Engineer: The target is a NUDIX hydrolase from Sporomusaceae, with this sequence: MLFSTKRGISIMQSDKRMYFSMKALLFFQNKLLILQKQDRHGAKPWELPGGGVEFGEDPQTALEREIQEETGLTMEFICPLQTWRYQKTANEYLTGLICLCETQDDAVRLSHEHIDYRWVEVHELSNYALHPSLTEGLRKINAEKLFRASKKMAEFCSQRAVP

The starting minibinder is: MIQDYLSRMVELIQEAAQNGFNPEIRELMEALLSELERLRDEEKDPEIREAFSVLIEFLRGIIEFLAKKN

Folding the sequences together gives this model.
């Protein structure tokens, strides 16, 4: 069974399967969005919005679709920031891209897949129990890279924004 | 540009998932990898260079995963 609510593409090699996921560091100003998963095993981990790419679907379209489905938000794709890979079991891997994204609206409407959300500054992420599949990816993004992304998004909002 | 290369990469991954990792698909992935490496090496903007490096690392990891059987 896949972790996501929708099946994305996966590739196989022998008895090993690798599932693909596009994830967003989705910023509103200097804060990024994290979502809390529905509890299935007593744990309620936090994760980034995103999900799998369906067959025939462009990856940016997939990320836009997943974010709209999960949060009701629209977003702009900026750039890929980090790869990640997580071995879930002996034969199952998750991999993907964490992408820098911006939204102009912070009014989240959750789907049934998630029970809560937070807009957090990058330095606050350590206060949250993140899903294990994301812990390695986020640790590989060094603190300077995360802070640059946060400040860049705040600068974009200031330049475009509100007089 | 980055979006176009990401799209081409995912199309090749979808083809490998549907049709298997045959020599033609491998050659296309290796060619895309070489093209990304040249673009990164020519790029002067450090943030754009980093974006290319992310795609290169991702594609390289996919090829390595698929090629283990060989």
């Amino acid at each position: 069974m896949l972790f996501s609510t929708k099946r994305g593409i996966s590739i196989m090699q022998s008895d090993k399967r690798m599932y693909f996921s596009m994830k967003a560091l989705l910023f509103f100003q200097n804060k990024l969005l994290i979502l809390q998963k529905q509890d299935r095993h007593g744990a309620k981990p936090w994760e980034l919005p995103g999900g799998g790419v369906e067959f025939g679907e462009d990856p940016q379209t997939a990320l836009e679709r997943e974010i709209q489905e999960e949060t009701g938000l629209t977003m702009e794709f900026i750039c890929p920031l980090q790869t990640w890979r997580y071995q879930k079991t002996a034969n199952e891997y998750l991999t993907g891209l964490i992408c820098l994204c911006e939204t102009q609206d912070d009014a989240v409407r959750l789907s049934h897949e998630h029970i809560d959300y937070r807009w957090v500054e990058v330095h606050e992420l350590s206060n949250y129990a993140l899903h294990p599949s994301l812990t390695e990816g986020l640790r590989k993004i060094n603190a300077e890279k995360l802070f640059r992304a946060s400040k860049k998004m705040a600068e974009f909002c200031s330049q475009r924004a509100v007089p | 540009m980055i979006q176009d290369y990401l799209s081409r990469m995912v199309e090749l991954i979808q083809e490998a998932a549907q049709n298997g990792f045959n020599p033609e698909i491998r050659e296309l992935m290796e060619a895309l990898l070489s093209e990304l490496e040249r673009l990164r090496d020519e790029e002067k903007d450090p943030e754009i260079r980093e974006a290319f490096s992310v795609l290169i690392e991702f594609l390289r990891g996919i090829i390595e995963f698929l090629a283990k059987k060989n």

Analyst: All structures and outcomes here come from computed predictions of the interface, not from measurements of binding.

Engineer: The first round mutates the binder with Leu6→Glu and Glu47→His. Leu6, in helix 1, rests on target Pro59, Phe77 and Leu97, while Glu47, in helix 3, forms a salt bridge with target Lys152. What happens?

Analyst: The pair is predicted to be strongly deleterious. Glu6 touches target Phe77 and Pro80, and His47 trades the salt bridge for target Phe156. A carboxylate probably suits that hydrophobic patch poorly, though the lost bridge may also matter.

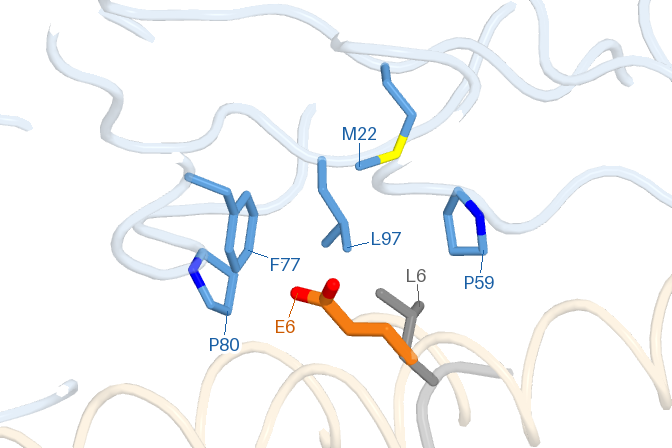
Leu6→Glu near target Pro59, Phe77 and Leu97, with the old side chain gray, the new one orange and target residues blue. These views use one predicted model apiece and draw its polar contacts as dashes; the text goes by what most predictions agree on, which may be fewer bonds.

Engineer: What about Gln3→Ala with Leu66→Ile? Gln3 lies against target Gln60 and Phe77, and Leu66, late in helix 3, against target Ile11.

Analyst: This is predicted to be deleterious. Ile66 still meets Ile11, but Ala3 keeps only Phe77. Losing the polar partner for Gln60 is one plausible cause.

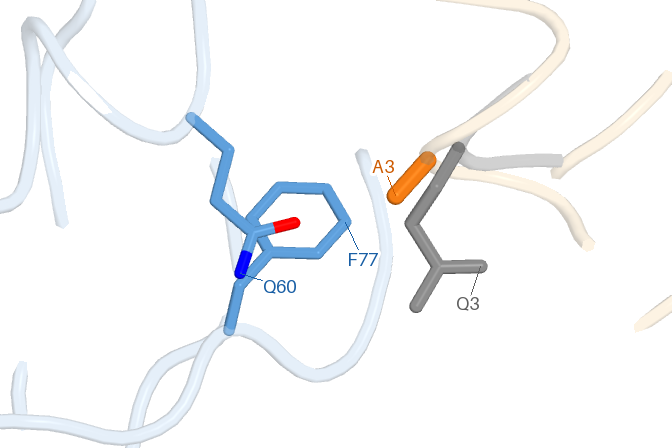
Gln3→Ala beside target Gln60 and Phe77.

Engineer: And Leu6→Pro with Leu66→Phe, changing the leucines on the target's Pro59 patch and Ile11?

Analyst: They are predicted to be strongly deleterious, and no reliable binding arrangement emerges. Proline lacks the backbone hydrogen that helices use for bonding, so it may disrupt helix 1, although Phe66 could contribute.

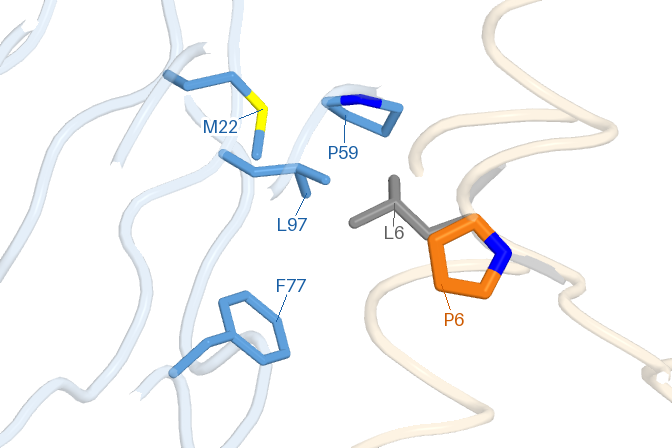
Leu6→Pro, with the variant overlaid on the earlier pose, near target Pro59, Phe77 and Leu97.

Engineer: Next are Ala51→Val and Lys68→Leu. Ala51, in helix 3, touches target Pro80, and Lys68, in the binder's tail, touches target Gln13.

Analyst: The prediction is neutral, so neither is kept. Val51 adds target Cys79 and Met153, and Leu68 bonds to Gln13 through its backbone. Small losses elsewhere may offset those gains.

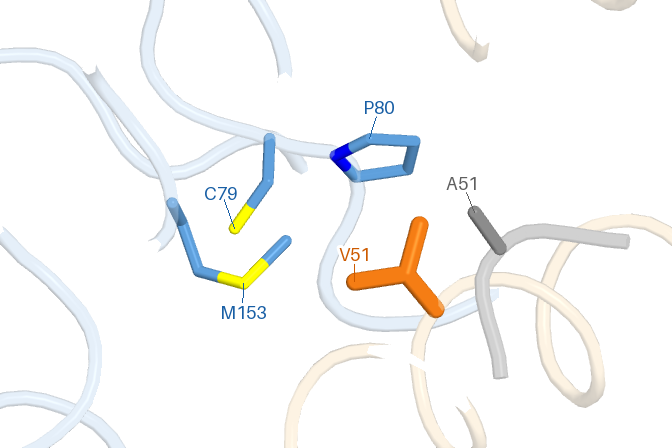
Ala51→Val near target Cys79, Pro80 and Met153.

Engineer: How about Val54→Tyr with Ala67→Gln? Val54 sits on target Pro80, Leu81 and Gln82, while Ala67 only grazes target Gln13.

Analyst: That combination is predicted to be strongly deleterious. Tyr54 hydrogen-bonds to target Lys145 but leaves Pro80, and Gln67 stays peripheral. The ring may be too bulky where helix 3 lies close against the target.

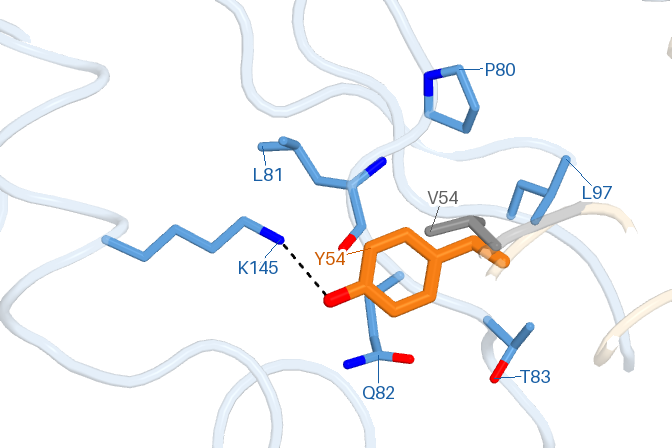
Val54→Tyr among target Pro80, Leu81, Gln82 and Lys145.

Engineer: Now Phe58→Gln and Phe65→Leu, both in helix 3. Phe58 covers target Thr83, Gly96 and Leu97; Phe65 spans target Ile11, Met12, Gln13, Lys16 and Met18.

Analyst: This is predicted to be neutral and is set aside, but the binder adopts a different pose. Gln58 bonds to the backbone of target Leu81 and touches target Leu146, while Leu65 makes little contact. That doesn't show the rings are dispensable in the original pose.

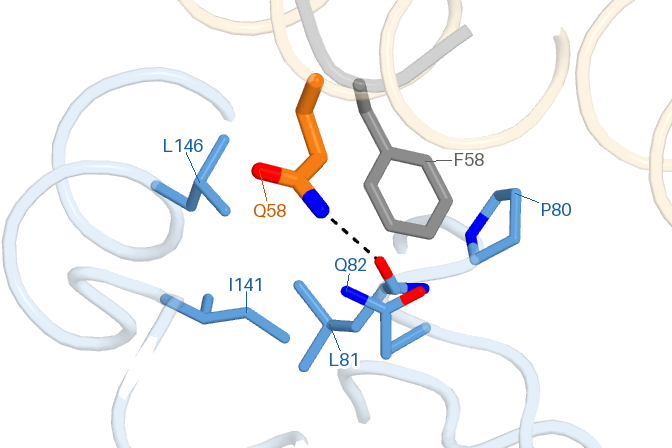
Phe58→Gln, with the old binder overlaid on the new pose, near target Leu81 and Leu146.

Engineer: What of Leu6→Ile with Gln14→Arg? Leu6 occupies the target's Pro59 patch. Gln14, further along helix 1, touches target Ile9 and Phe55 and bonds to the backbone of target Gly56 and Glu57.

Analyst: Together they are predicted to be strongly deleterious. Ile6 keeps the leucine's partners and adds target Pro80, but Arg14 retains only Phe55. I suspect arginine fits that loop poorly, though isoleucine's branching might also hurt.

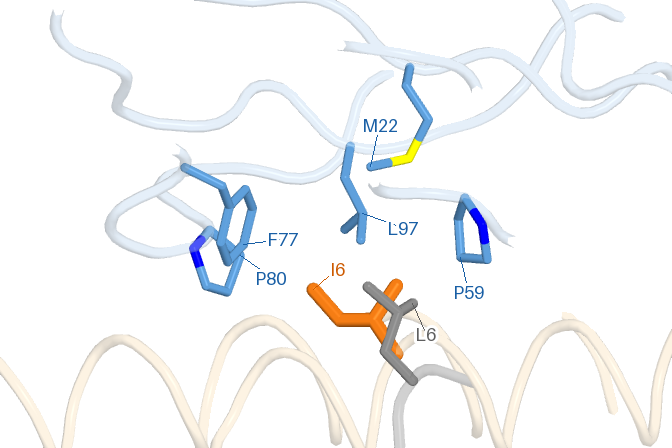
Leu6→Ile near target Pro59, Phe77, Pro80 and Leu97.

Engineer: Then Ala17→Phe and Leu55→Val? Ala17 brushes target Ser10 and Ile11, and Leu55 leans on target Pro80.

Analyst: The predicted effect is strongly deleterious. Val55 keeps Pro80 and Phe17 reaches target Met18, but binder Gln14 loses target Ile9 and binder Phe65 loses Ile11. The new ring may crowd its neighbors out of place.

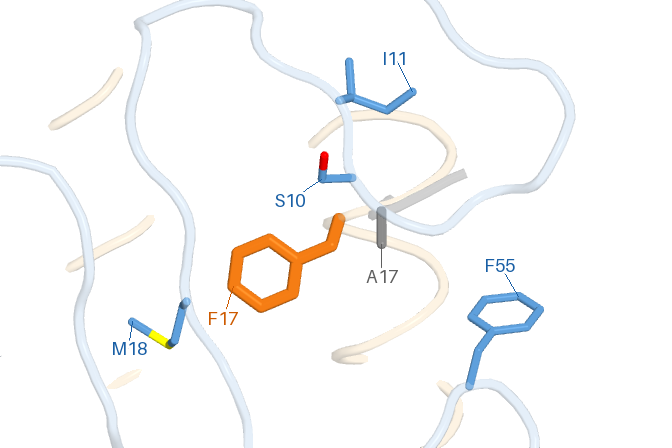
Ala17→Phe near target Ser10, Ile11, Met18 and Phe55.

Engineer: What about Gln14→Glu with Ala51→Gln? Gln14 holds the target's Phe55 loop, and Ala51 touches target Pro80.

Analyst: These are predicted to be beneficial, and both enter the working design. Glu14 keeps target Ile9, Phe55 and the Gly56 bond, though not the Glu57 bond, while Gln51 reaches target Cys79. Glutamate preserves glutamine's shape, but the contacts don't clearly explain the gain or say which mutation supplies it.

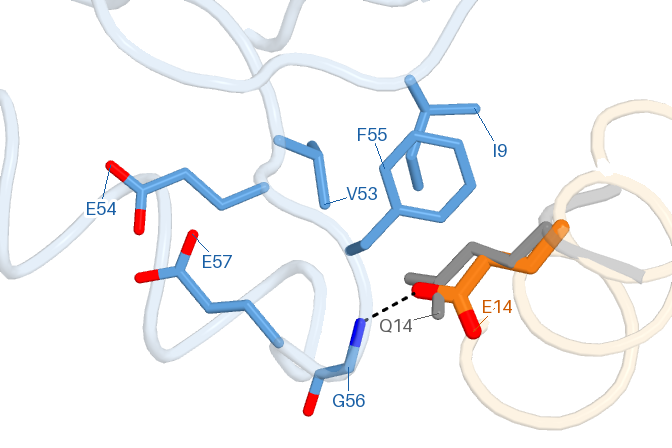
Gln14→Glu beside target Ile9, Phe55, Gly56 and Glu57.

Engineer: From there, Glu14→Met and Glu57→Leu? Glu14 bonds to target Gly56, and the binder's Glu57 bonds to target Thr83.

Analyst: They are predicted to be deleterious. Met14 still lies along the loop and Leu57 just skims Thr83, but both hydrogen bonds disappear. Nonpolar side chains probably cannot replace those links.

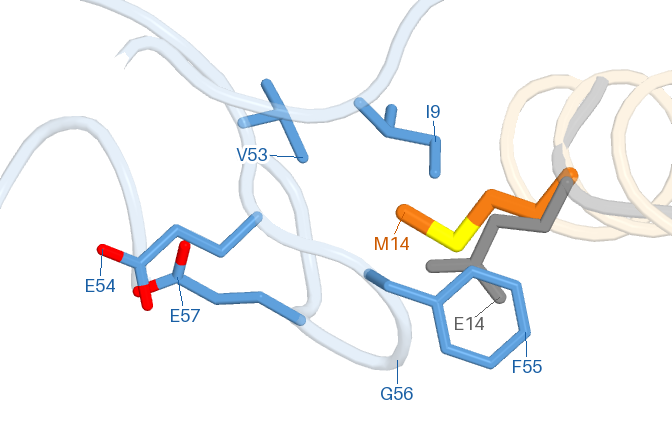
Glu14→Met beside target Ile9, Phe55, Gly56 and Glu57.

Engineer: Next come Ile2→Leu and Ile13→Arg in helix 1. Ile2 touches target Pro80; Ile13 is only lightly against target Ile9 and Ile11.

Analyst: This round is predicted to be strongly deleterious. Leu2 finds no consistent partner, and Arg13 extends to target Met18 and Phe20. A charge among those hydrophobic residues is probably costly, and binder Glu57 also loses its bond to target Thr83.

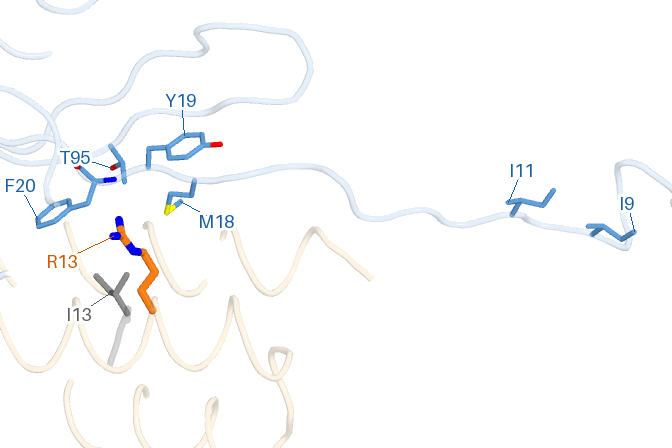
Ile13→Arg near target Ile9, Ile11, Met18 and Phe20.

Engineer: And Gly61→Asp with Leu66→Pro? Gly61's backbone bonds to target Arg85, and Leu66 rests on target Ile11.

Analyst: The pair is predicted to be deleterious, even though Asp61 forms a salt bridge with Arg85. Pro66 shifts to target Gln13, and binder Ile62 also loses Ile11. Proline may distort the helix end, masking any value in the bridge.

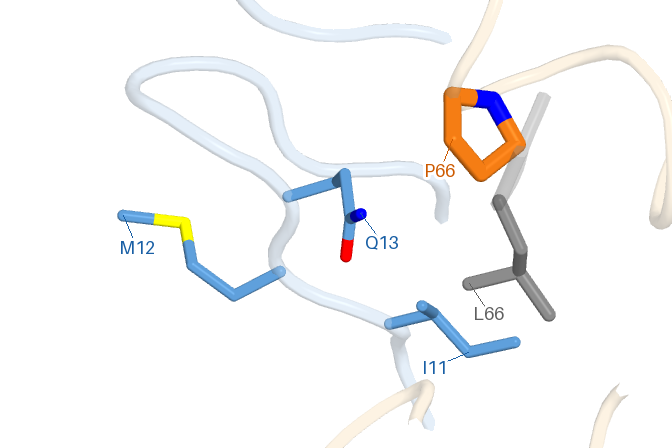
Leu66→Pro near target Ile11, Met12 and Gln13.

Engineer: How do Gln3→Leu and Phe65→Trp fare? Gln3 now hydrogen-bonds to target Gln60, and Phe65 covers target Ile11, Gln13, Lys16 and Met18.

Analyst: They too are predicted to be deleterious. Trp65 adds target Arg17, but Leu3 cannot make the side-chain bond, and binder Ser7 loses its bond to target Asp58. As with Ala3, the missing amide may matter, though tryptophan's bulk could too.

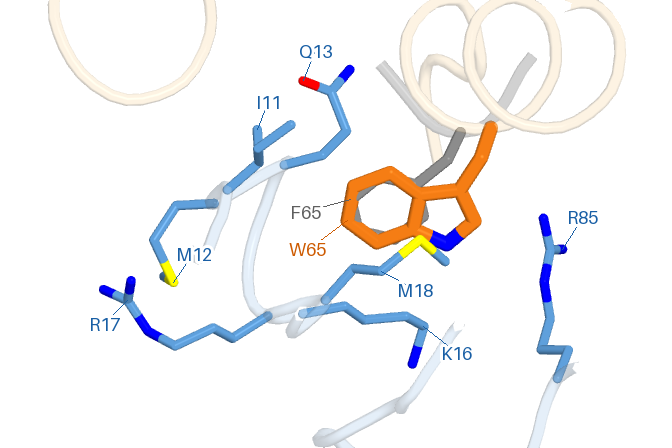
Phe65→Trp among target Ile11, Gln13, Lys16, Arg17 and Met18.

Engineer: What about Val10→Met and Leu66→Met? Val10 touches target Phe20 and Pro59, and Leu66 touches target Ile11.

Analyst: The predicted result is neutral, leaving the working design unchanged. Both methionines keep the old partners, and Met10 adds target Val53. These sites seem to tolerate a flexible hydrophobic chain.

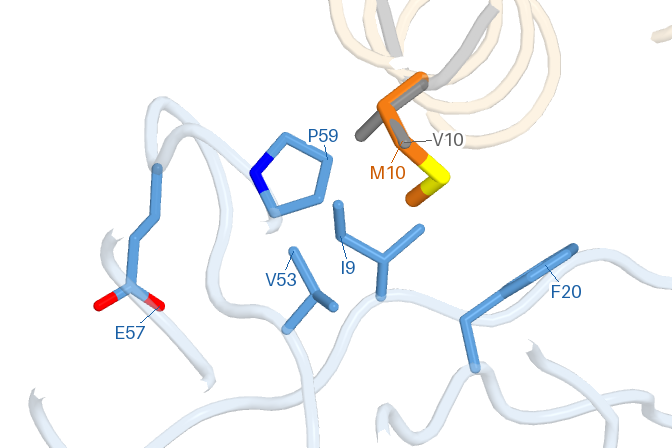
Val10→Met near target Phe20, Val53 and Pro59.

Engineer: Now Leu6→Met with Lys68→Ala. Leu6 currently touches target Pro59 and Leu97, while Lys68's backbone bonds to target Gln13.

Analyst: This pair is predicted to be beneficial and joins the working design. Ala68 keeps the backbone bond, and Met6 adds target Phe77 and Pro80. Ile6 reached the same residues in a strongly deleterious pair, so any advantage may lie in methionine's unbranched, adaptable shape. Removing the lysine could also help.

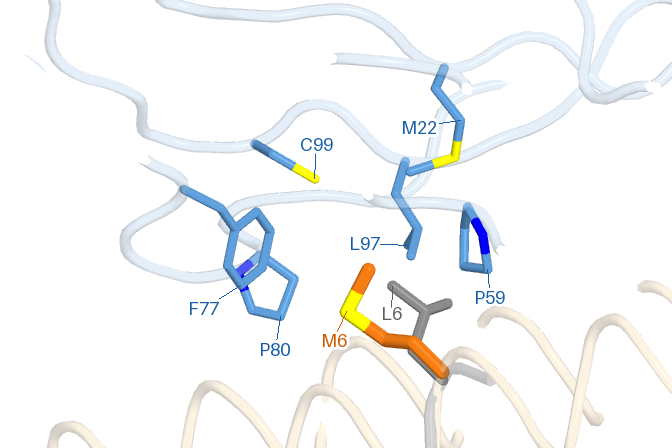
Leu6→Met among target Pro59, Phe77, Pro80 and Leu97.

Engineer: And Asn19→Glu with Glu47→Asp? Asn19 has no lasting contact with the target, while Glu47 pairs with target Lys152.

Analyst: These are predicted to be neutral and aren't carried forward. Glu19 remains uninvolved, and Asp47 forms a salt bridge with target Arg148 while still touching Lys152. Either acid appears to suit this basic patch.

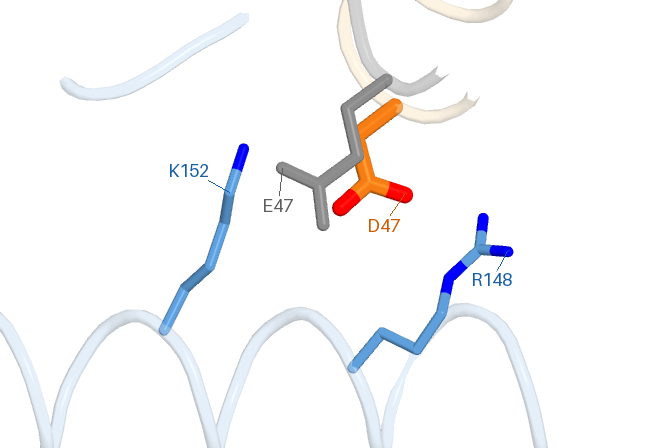
Glu47→Asp beside target Arg148 and Lys152.

Engineer: What about Ser7→Thr with Phe58→Gly? Ser7 now only grazes target Asp58 and Pro59, while Phe58 lies across target Phe20, Thr83, Thr95, Gly96 and Leu97.

Analyst: The combination is predicted to be deleterious. Thr7 bonds to Asp58, but Gly58 is left with only a faint touch on Thr83. Removing the ring probably leaves a cavity, and glycine may loosen the helix.

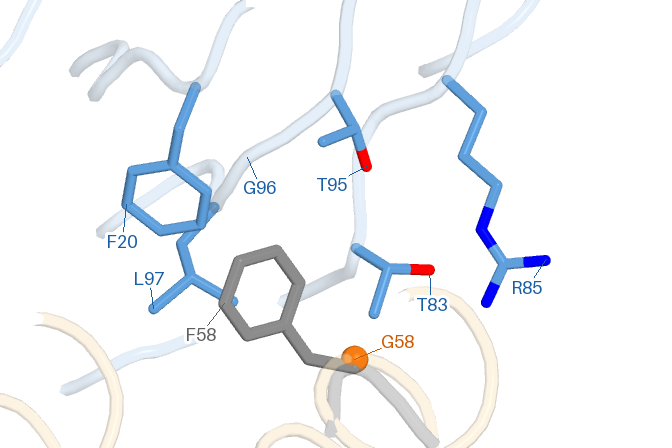
Phe58→Gly near target Phe20, Thr83, Thr95, Gly96 and Leu97.

Engineer: Which design comes out best overall?

Analyst: The one carrying Leu6→Met, Gln14→Glu, Ala51→Gln and Lys68→Ala. It is predicted to improve on the start, and its interface is modelled with confidence: MIQDYMSRMVELIEEAAQNGFNPEIRELMEALLSELERLRDEEKDPEIREQFSVLIEFLRGIIEFLAAKN

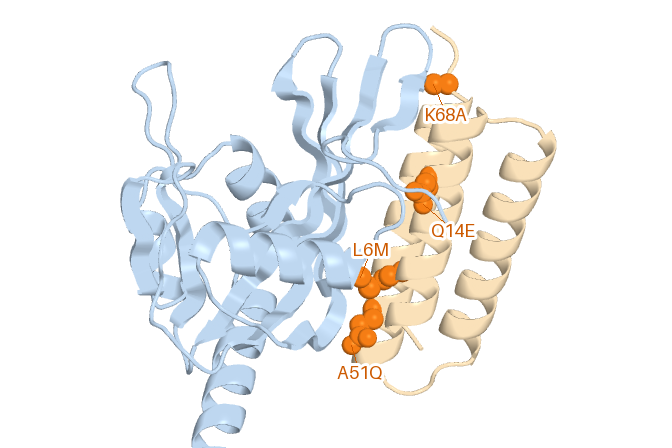
The final complex, with the target pale blue, the binder pale orange and side chains that differ from the start as orange spheres.

Engineer: So what does this target want from a binder?

Analyst: The predictions favor hydrophobic faces on helices 1 and 3, though paired mutations make each single preference an inference. Binder Met6 covers target Pro59, Phe77, Pro80 and Leu97, and Phe58 covers the strand surface around target Gly96. Binder Ile62, Phe65 and Leu66 gather on target Ile11, while Ile2, Val54, Leu55 and the polar Gln51 line the stretch from target Cys79 to Gln82.

Around that core, they favor hydrogen-bonding side chains: binder Gln3 for target Gln60, Glu14 for the backbone of target Gly56, and Glu57 for target Thr83. An acid at binder position 47 suits target Arg148 and Lys152.

In the binder, they disfavor proline within the helices, charge at 6 or 13, arginine at 14, large rings at 17 or 54, glycine at 58, and nonpolar replacements for those hydrogen-bonding residues.